# Mutating an antibody Fv against a Methanobrevibacter adhesin

The starting design is an antibody Fv modelled against an adhesin from Methanobrevibacter sp., possibly a single domain of that protein.

Target sequence: MTANSYTGFINTNRLYETIASVASFSFTSGKKYVMQVRGSAEIKIANAEFEVRNEKFEYDAGDDTIYIKTDGVGCTLTILEG

Starting design: VH: QVQLVQSGAEVKKPGESVKVSCKASGYTSTVHPLHWVRQAPGQGLEWMGWIIPQFGVIQYNEKFKGRVTITADKSTSTAYMELSSLRSEDTAVYYCAREGHGDEYWGQGTTVTVSS VL: DIQMTQSPSSLSASVGDRVTITCKASQNIYSYLAWYQQKPGKAPKLLISSASSLQSGVPSRFSGSGSGTDFTLTISSLQPEDFATYFCQQDWTGPWTFGQGTKVEIK

Backbone model:
Amino acid sequence: MTANSYTGFINTNRLYETIASVASFSFTSGKKYVMQVRGSAEIKIANAEFEVRNEKFEYDAGDDTIYIKTDGVGCTLTILEG
Amino acid sequence: QVQLVQSGAEVKKPGESVKVSCKASGYTSTVHPLHWVRQAPGQGLEWMGWIIPQFGVIQYNEKFKGRVTITADKSTSTAYMELSSLRSEDTAVYYCAREGHGDEYWGQGTTVTVSS
Amino acid sequence: DIQMTQSPSSLSASVGDRVTITCKASQNIYSYLAWYQQKPGKAPKLLISSASSLQSGVPSRFSGSGSGTDFTLTISSLQPEDFATYFCQQDWTGPWTFGQGTKVEIK
């Protein structure tokens, strides 16, 4: 059973980890998601990288893996389908 | 050379919507952010949001949330900004701007006039 | 939202003058500040990113400095093509915000 939402504290300790693994969340290709970070993180999808700081962004899930990297403090990540 | 070409000027009435296009040509990439920025007559600049077209990664200025929709069509290298429920204070020049390879490129601007 | 305040709002100068424009952020933005030049009827042009990094093709008479909340754009020897309006912009966190501008006019 794959949940359509996630909210949780994560800490990758300055390493890129797949969001799927750290959140135990399965993205569905072709679906849209709203991603929110409380704290700071870097996001990587293939060769695109960007920082998020107490912000949210939309994401169209496809075949590429989405990664997150936190600092040593970690962040709260929220994922909502829609 | 990277070039951003925007759609032509628009005259609208309050309550209507406008959709501005921004077509990229030349040496371009869909993994870099494309921004929408507006400038009211005699005023400063106001950031509206950005998109990474390759992955549909979008961030909006919350001031415009609910009225602004930013989209892109990768097959035509064209981004769009649609602003709904127009008011007279939405009268402005709307710019698209793209980051890439250490440079930043701007469209020529699209004048949108909202008057009754 | 982070407010960006520029000083002065306008200034008059002669060719060859040293011009200094300041920008204050309402909170710490580290070095996440850009400077833009805009001429009438034209799109803005990025001059400086990350407070001090000069963009390709921008003359070396332009320089940027500062960090935290206080930033400065300097034109060491003003040229005729430098008469324009200058904006600062923070890109530390969204919404990304601009200063209200500084108009540099010929004396």
């Amino acid at each position: 059973m794959t949940a359509n939402s996630y909210t949780g504290f994560i800490n990758t300790n300055r390493l890129y980890e797949t969001i799927a693994s750290v959140a135990s969340f399965s993205f569905t290709s072709g679906k849209k998601y709203v991603m929110q970070v409380r704290g700071s993180a870097e996001i990587k999808i293939a060769n695109a990288e960007f920082e998020v700081r107490n912000e949210k962004f939309e994401y169209d899930a496809g075949d590429d893996t989405i990664y997150i990297k936190t600092d040593g403090v970690g962040c709260t990540l929220t994922i909502l389908e829609g | 050379q990277v070039q951003l070409v925007q759609s032509g000027a628009e005259v609208k009435k309050p309550g209507e919507s406008v959709k501005v296009s921004c077509k990229a040509s030349g040496y371009t990439s869909t993994v870099h952010p494309l921004h929408w920025v507006r400038q009211a007559p005699g005023q400063g600049l106001e950031w509206m949001g950005w998109i990474i077209p390759q992955f549909g990664v979008i961030q909006y200025n919350e001031k415009f949330k609910g009225r602004v929709t930013i989209t892109a069509d990768k097959s035509t290298s064209t981004a769009y900004m649609e602003l709904s429920s127009l008011r007279s204070e939405d009268t402005a020049v709307y710019y698209c701007a793209r980051e890439g390879h250490g440079d930043e490129y701007w469209g020529q601007g699209t004048t949108v006039t909202v008057s009754s | 939202d982070i407010q960006m305040t520029q000083s002065p709002s306008s200034l008059s100068a002669s060719v060859g003058d040293r011009v200094t424009i300041t920008c204050k952020a309402s909170q710490n933005i580290y070095s996440y500040l850009a400077w833009y030049q805009q001429k009438p009827g034209k799109a803005p042009k990025l001059l400086i990113s990350s407070a001090s990094s000069l963009q390709s093709g921008v003359p070396s008479r332009f320089s940027g400095s500062g960090s935290g909340t206080d930033f400065t754009l300097t034109i060491s020897s003003l040229q005729p093509e430098d008469f324009a309006t200058y904006f600062c912009q923070q890109d530390w966190t969204g919404p990304w915000t601009f200063g209200q501008g500084t108009k540099v006019e010929i004396k």

H: and L: mark the antibody's heavy and light chains, each numbered sequentially, and unprefixed residues belong to the target. All structures and binding effects here are computed and would need testing by experiment.

CDR-H2 lies along a target strand, with H:Ile58 and H:Phe55 making backbone hydrogen bonds to Glu58 and Asp60. H:Trp50, H:Ile52, H:Phe55 and H:Val57 cover a hydrophobic patch formed by Ile45, Ala48, Phe50 and Phe57. H:Val31 rests on Asn47 and Ala48, while the light chain engages Arg53 and Glu55.

## L:T93Y

L:T93Y ranks far lower than the starting design and is dropped. In CDR-L3, L:Thr93 hydrogen-bonds to Glu55 and the backbone of Arg53. The tyrosine variant has no reliable docked model, so crowding by the ring is only a possible explanation.

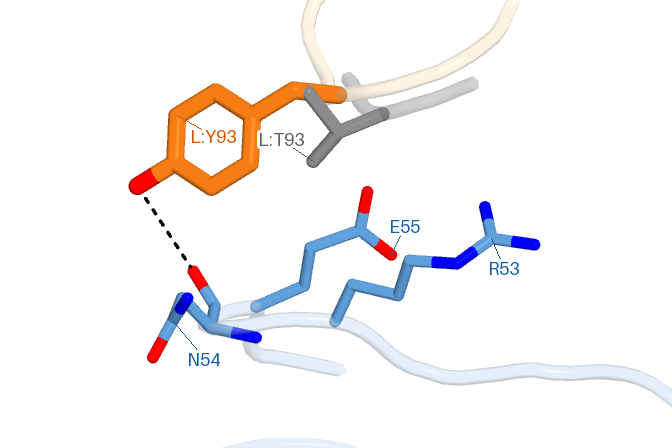
L:T93Y beside Arg53, Asn54 and Glu55, with the old side chain gray, the new one orange and target residues blue. These views use one predicted model apiece and draw its polar contacts as dashes; some don't hold up in repeat predictions, and the text doesn't count them.

## H:F55I

H:F55I is predicted to improve binding and becomes the working design. Phenylalanine lies against Ile45, Ala48 and Asp64, whereas isoleucine trades Asp64 for Phe50, probably fitting the hydrophobic patch more closely. The backbone bond to Asp60 passes to H:Gly56, H:Gln59 bonds to the Lys56 backbone, and H:Tyr60 meets Glu58. L:Thr93 loses its bond to Glu55.

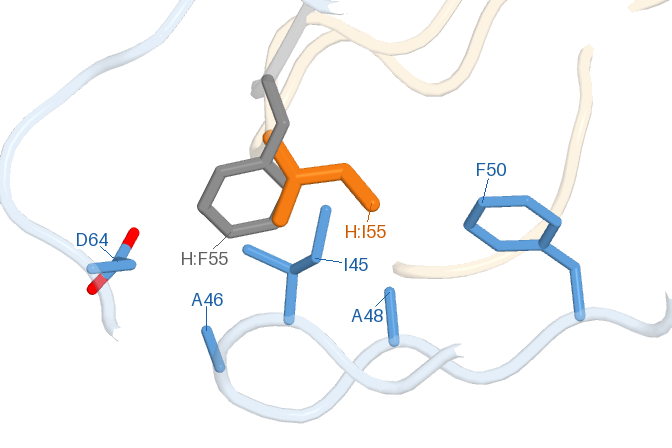
H:F55I with Ile45, Ala46, Ala48, Phe50 and Asp64.

## H:V57A

H:V57A is inferior by the score, so valine stays. H:Val57 touches both Phe50 and Phe57, but alanine reaches only Phe50. The reduced hydrophobic cover apparently outweighs a new bond from the L:Asp91 backbone to Arg53.

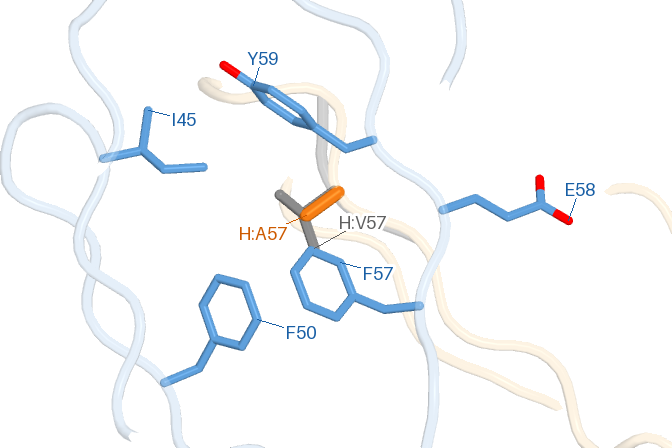
H:V57A with Ile45, Phe50, Phe57, Glu58 and Tyr59.

## H:G56Y + L:G94D

H:G56Y + L:G94D ranks much lower and is discarded. Both glycines bond through their backbones, H:Gly56 to Asp60 and L:Gly94 to Glu55. No dependable pose emerges for the variant. Tyrosine might strain the CDR-H2 turn, or aspartate might repel Glu55, but the effects cannot be separated.

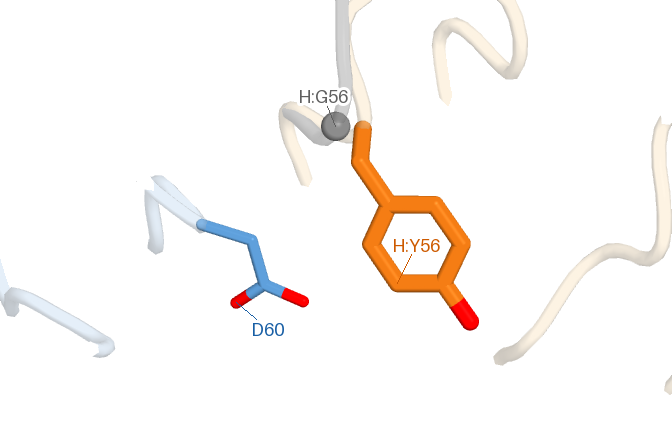
H:G56Y beside Asp60.

## H:V31I

H:V31I leaves predicted affinity essentially unchanged, and the working design keeps valine. Both side chains in this CDR-H1 position rest on Asn47 and Ala48, so the extra carbon finds no new partner.

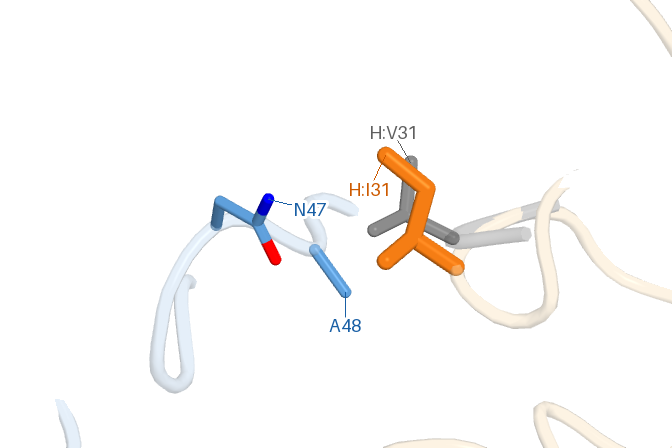
H:V31I with Asn47 and Ala48.

## H:Q59Y + L:W92Y

H:Q59Y + L:W92Y is predicted to impair binding and is set aside. H:Tyr59 lies against Glu55 and Lys56 without the hydrogen bonds that glutamine makes there. L:Tyr92 preserves tryptophan's packing and backbone bond with Arg53. The lost bonds are a plausible cause, though the smaller ring at L:92 could also matter.

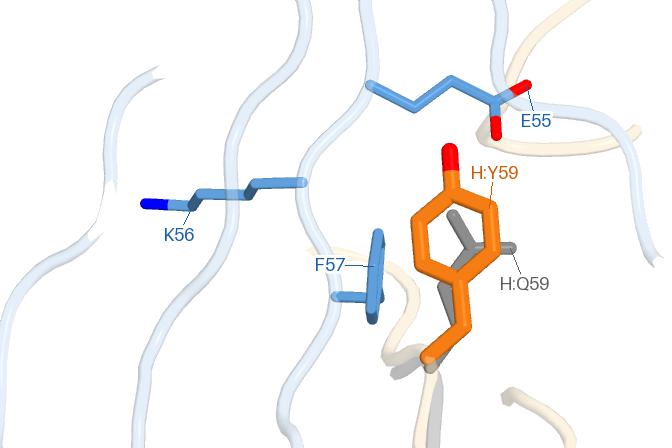
H:Q59Y with Glu55, Lys56 and Phe57.

## H:V57F + L:Y32S

H:V57F + L:Y32S is far inferior by the score and is not kept. It enlarges the valine seated against Phe50 and Phe57 and removes the CDR-L1 tyrosine that packs and hydrogen-bonds with Arg53. The variant's placement is too uncertain to show new contacts, and either mutation could be responsible.

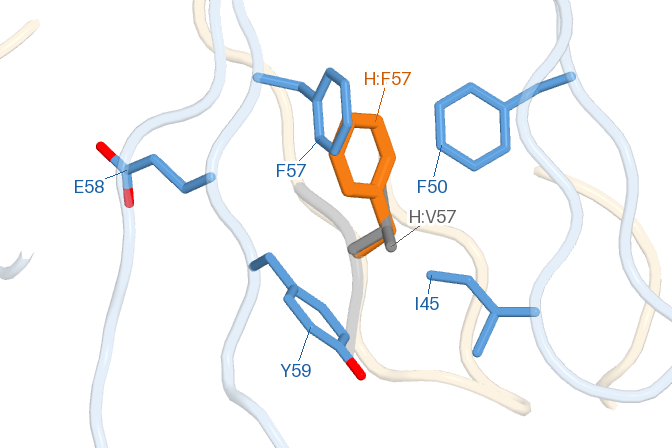
H:V57F laid onto the earlier design's pose, with Ile45, Phe50, Phe57, Glu58 and Tyr59.

## L:W92D + L:T93S

Predicted affinity is much lower with L:W92D + L:T93S, which is rejected. L:Trp92 presses against Arg53 and bonds to it through the backbone, while L:Thr93 bonds to that arginine's backbone. Aspartate could in principle pair with arginine, but no credible complex results. Lost aromatic packing may contribute, although neither mutation is isolated.

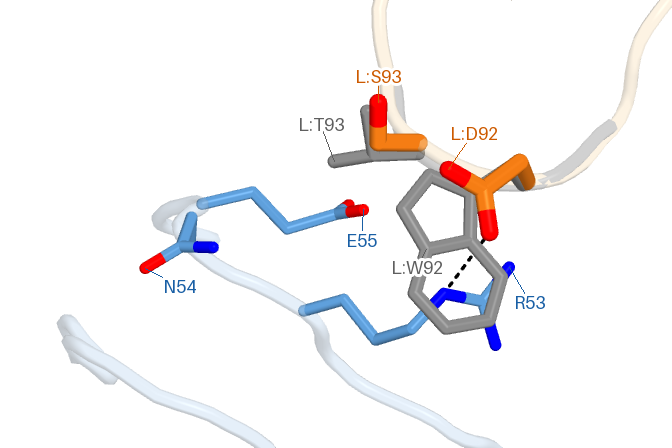
L:W92D + L:T93S with Arg53, Asn54 and Glu55.

## H:V57F

H:V57F alone ranks far lower, again without a trustworthy pose, and valine remains. This mutation is therefore enough to account for the earlier result with L:Y32S. Given the alanine variant, the space against Phe50 and Phe57 seems sized for valine, with too little room for a ring.

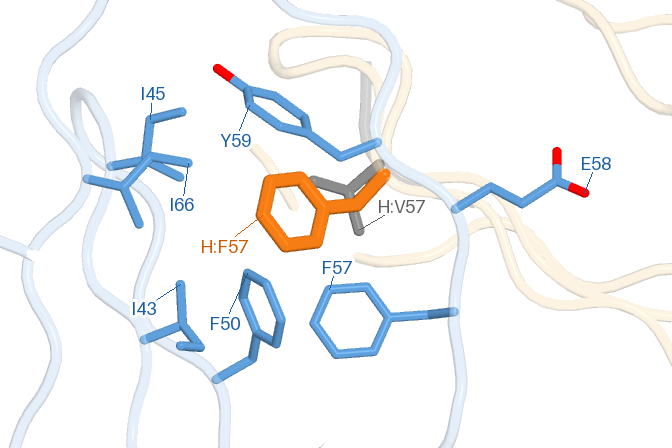
H:V57F with Ile43, Ile45, Phe50, Phe57, Glu58, Tyr59 and Ile66.

## H:I58N

H:I58N is predicted to impair binding, so isoleucine is retained. The backbone bond to Glu58 survives, while L:Tyr32 loses its hydrogen bond to Arg53. Local contacts do not explain the drop, though isoleucine's greater preference for strand geometry may help this pairing.

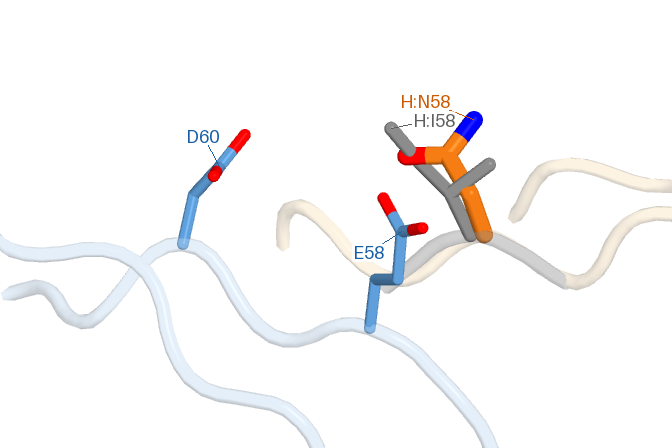
H:I58N with Glu58 and Asp60.

## H:V31D + H:Q59R

H:V31D + H:Q59R is superior by the score, and both mutations enter the working design. H:Arg59 replaces glutamine's hydrogen bonds with packing and a salt bridge to Glu55, and L:Thr93 regains its bond to that glutamate. H:Asp31 only grazes Asn47 and Ala48, where valine packed. The charge pair is an appealing explanation, but neither mutation is tested alone.

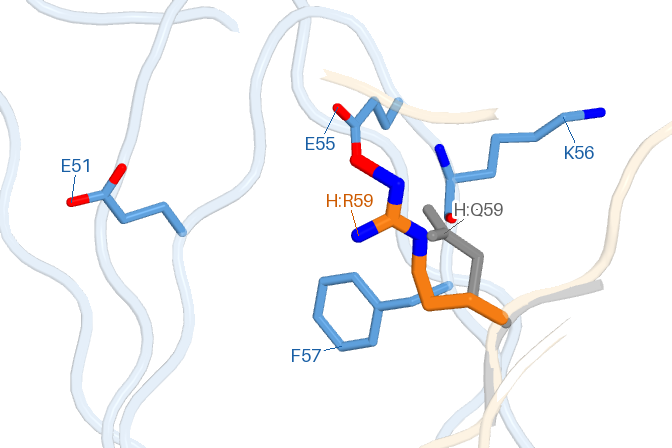
H:Q59R with Glu51, Glu55, Lys56 and Phe57.

## H:I55Y + H:I58Y

H:I55Y + H:I58Y ranks lower and is not carried forward. H:Tyr55 keeps Ile45 and Ala48 and adds Ala46 and Asp64, but gives up Phe50. H:Tyr58 retains the backbone pairing, packs against Glu58 and Asp60, and hydrogen-bonds to Asp60. H:Ile52 also reaches Ala48. Losing Phe50 may outweigh these additions, consistent with the earlier phenylalanine at H:55, though H:Tyr58 could share the cost.

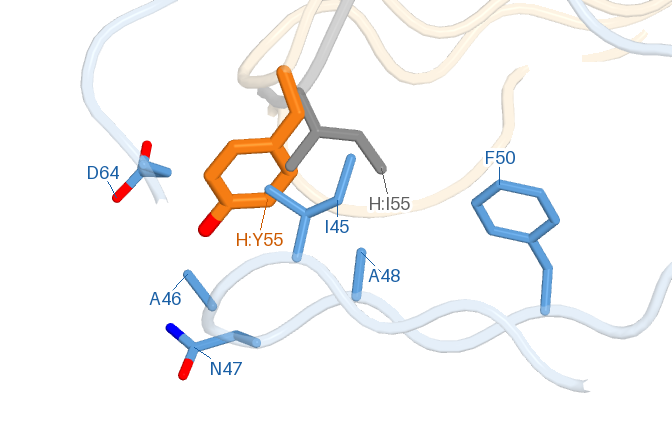
H:I55Y with Ile45, Ala46, Asn47, Ala48, Phe50 and Asp64.

## L:W96R

Predicted affinity is higher with L:W96R, which joins the working design. Neither tryptophan nor arginine makes a persistent target contact from this CDR-L3 position. The L:Asp91 backbone gains a bond to Arg53, and L:Thr93 loses its bond to Glu55. The contacts leave the gain unexplained, although positive charge near Glu55 may help.

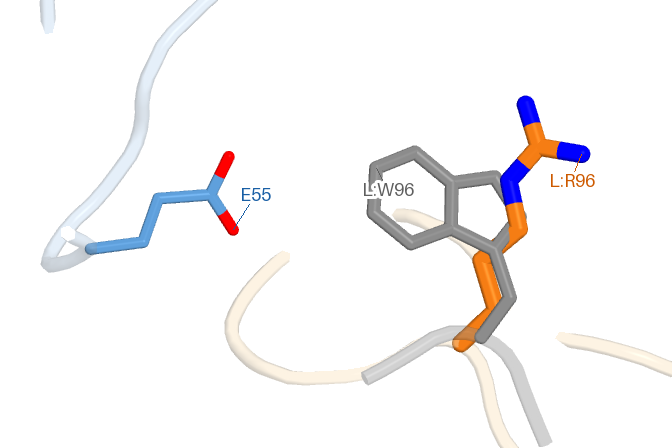
L:W96R with Glu55.

## H:I52V

H:I52V is predicted to impair binding severely, and isoleucine stays. H:Ile52 packs against Phe50, whereas valine loses that contact and merely brushes Ala48. A single methyl group appears necessary to reach the ring.

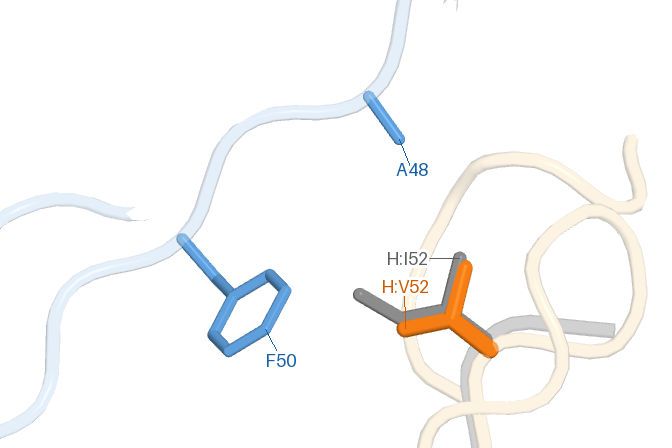
H:I52V with Ala48 and Phe50.

## H:R59L

H:R59L ranks higher and is adopted. Leucine gives up arginine's salt bridge to Glu55 and its bond to the Glu51 backbone, but packs against Glu55 and Phe57. L:Arg96 now forms a salt bridge with Glu55, while L:Gly94 loses its backbone bond there. Leucine probably extends the hydrophobic contact while the light chain takes over the charge pairing.

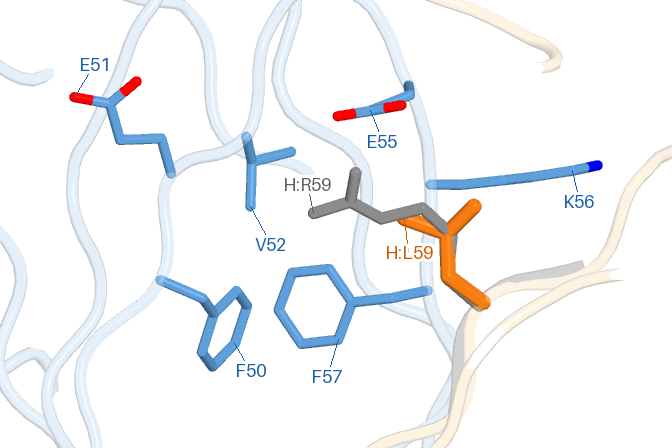
H:R59L with Phe50, Glu51, Val52, Glu55, Lys56 and Phe57.

## H:D31E

H:D31E ranks about level with the working design, which keeps aspartate. By now H:Asp31 rests on Asn47 and Ala48 and hydrogen-bonds to Asn47. Glutamate keeps the packing without the bond, suggesting that the bond contributes little.

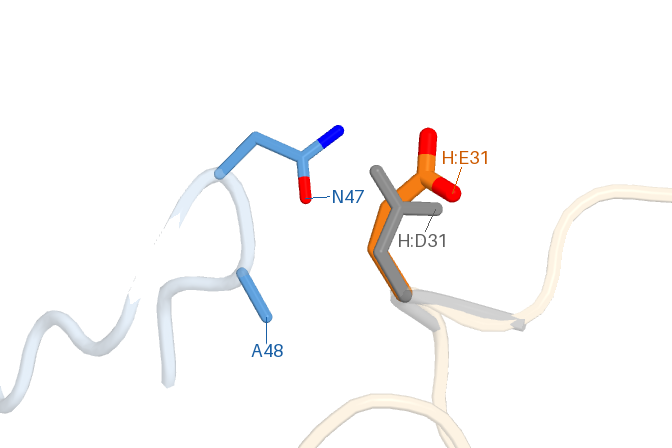
H:D31E with Asn47 and Ala48.

## The final design and the target's preferences

The best design carries H:V31D + H:F55I + H:Q59L + L:W96R. It ranks far higher than the start, and its interface is modelled with confidence.

Final design: VH: QVQLVQSGAEVKKPGESVKVSCKASGYTSTDHPLHWVRQAPGQGLEWMGWIIPQIGVILYNEKFKGRVTITADKSTSTAYMELSSLRSEDTAVYYCAREGHGDEYWGQGTTVTVSS VL: DIQMTQSPSSLSASVGDRVTITCKASQNIYSYLAWYQQKPGKAPKLLISSASSLQSGVPSRFSGSGSGTDFTLTISSLQPEDFATYFCQQDWTGPRTFGQGTKVEIK

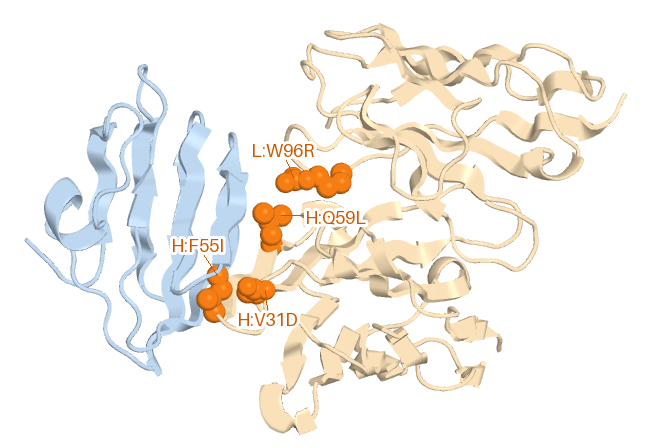
The final complex, with the target pale blue, the binder pale orange and side chains that differ from the start shown as orange spheres.

The predictions favor closely fitted aliphatic side chains over Ile45, Ala48, Phe50 and Phe57: isoleucine at H:52 and H:55, valine at H:57 and leucine at H:59, alongside the unchanged H:Trp50. They also favor keeping H:Gly56 and H:Ile58, whose backbones pair with Asp60 and Glu58.

On the polar side, the preferred model surrounds Arg53 with L:Tyr32, L:Trp92 and L:Thr93 and gives Glu55 a positive partner, L:Arg96. H:31 appears tolerant, with little difference between valine and isoleucine or between aspartate and glutamate.

The predictions argue against shortening H:52 or H:57 and against aromatic rings at H:55, H:57 or L:93. Replacing the glycines at H:56 and L:94 also looks risky, although that evidence comes only from a paired mutation.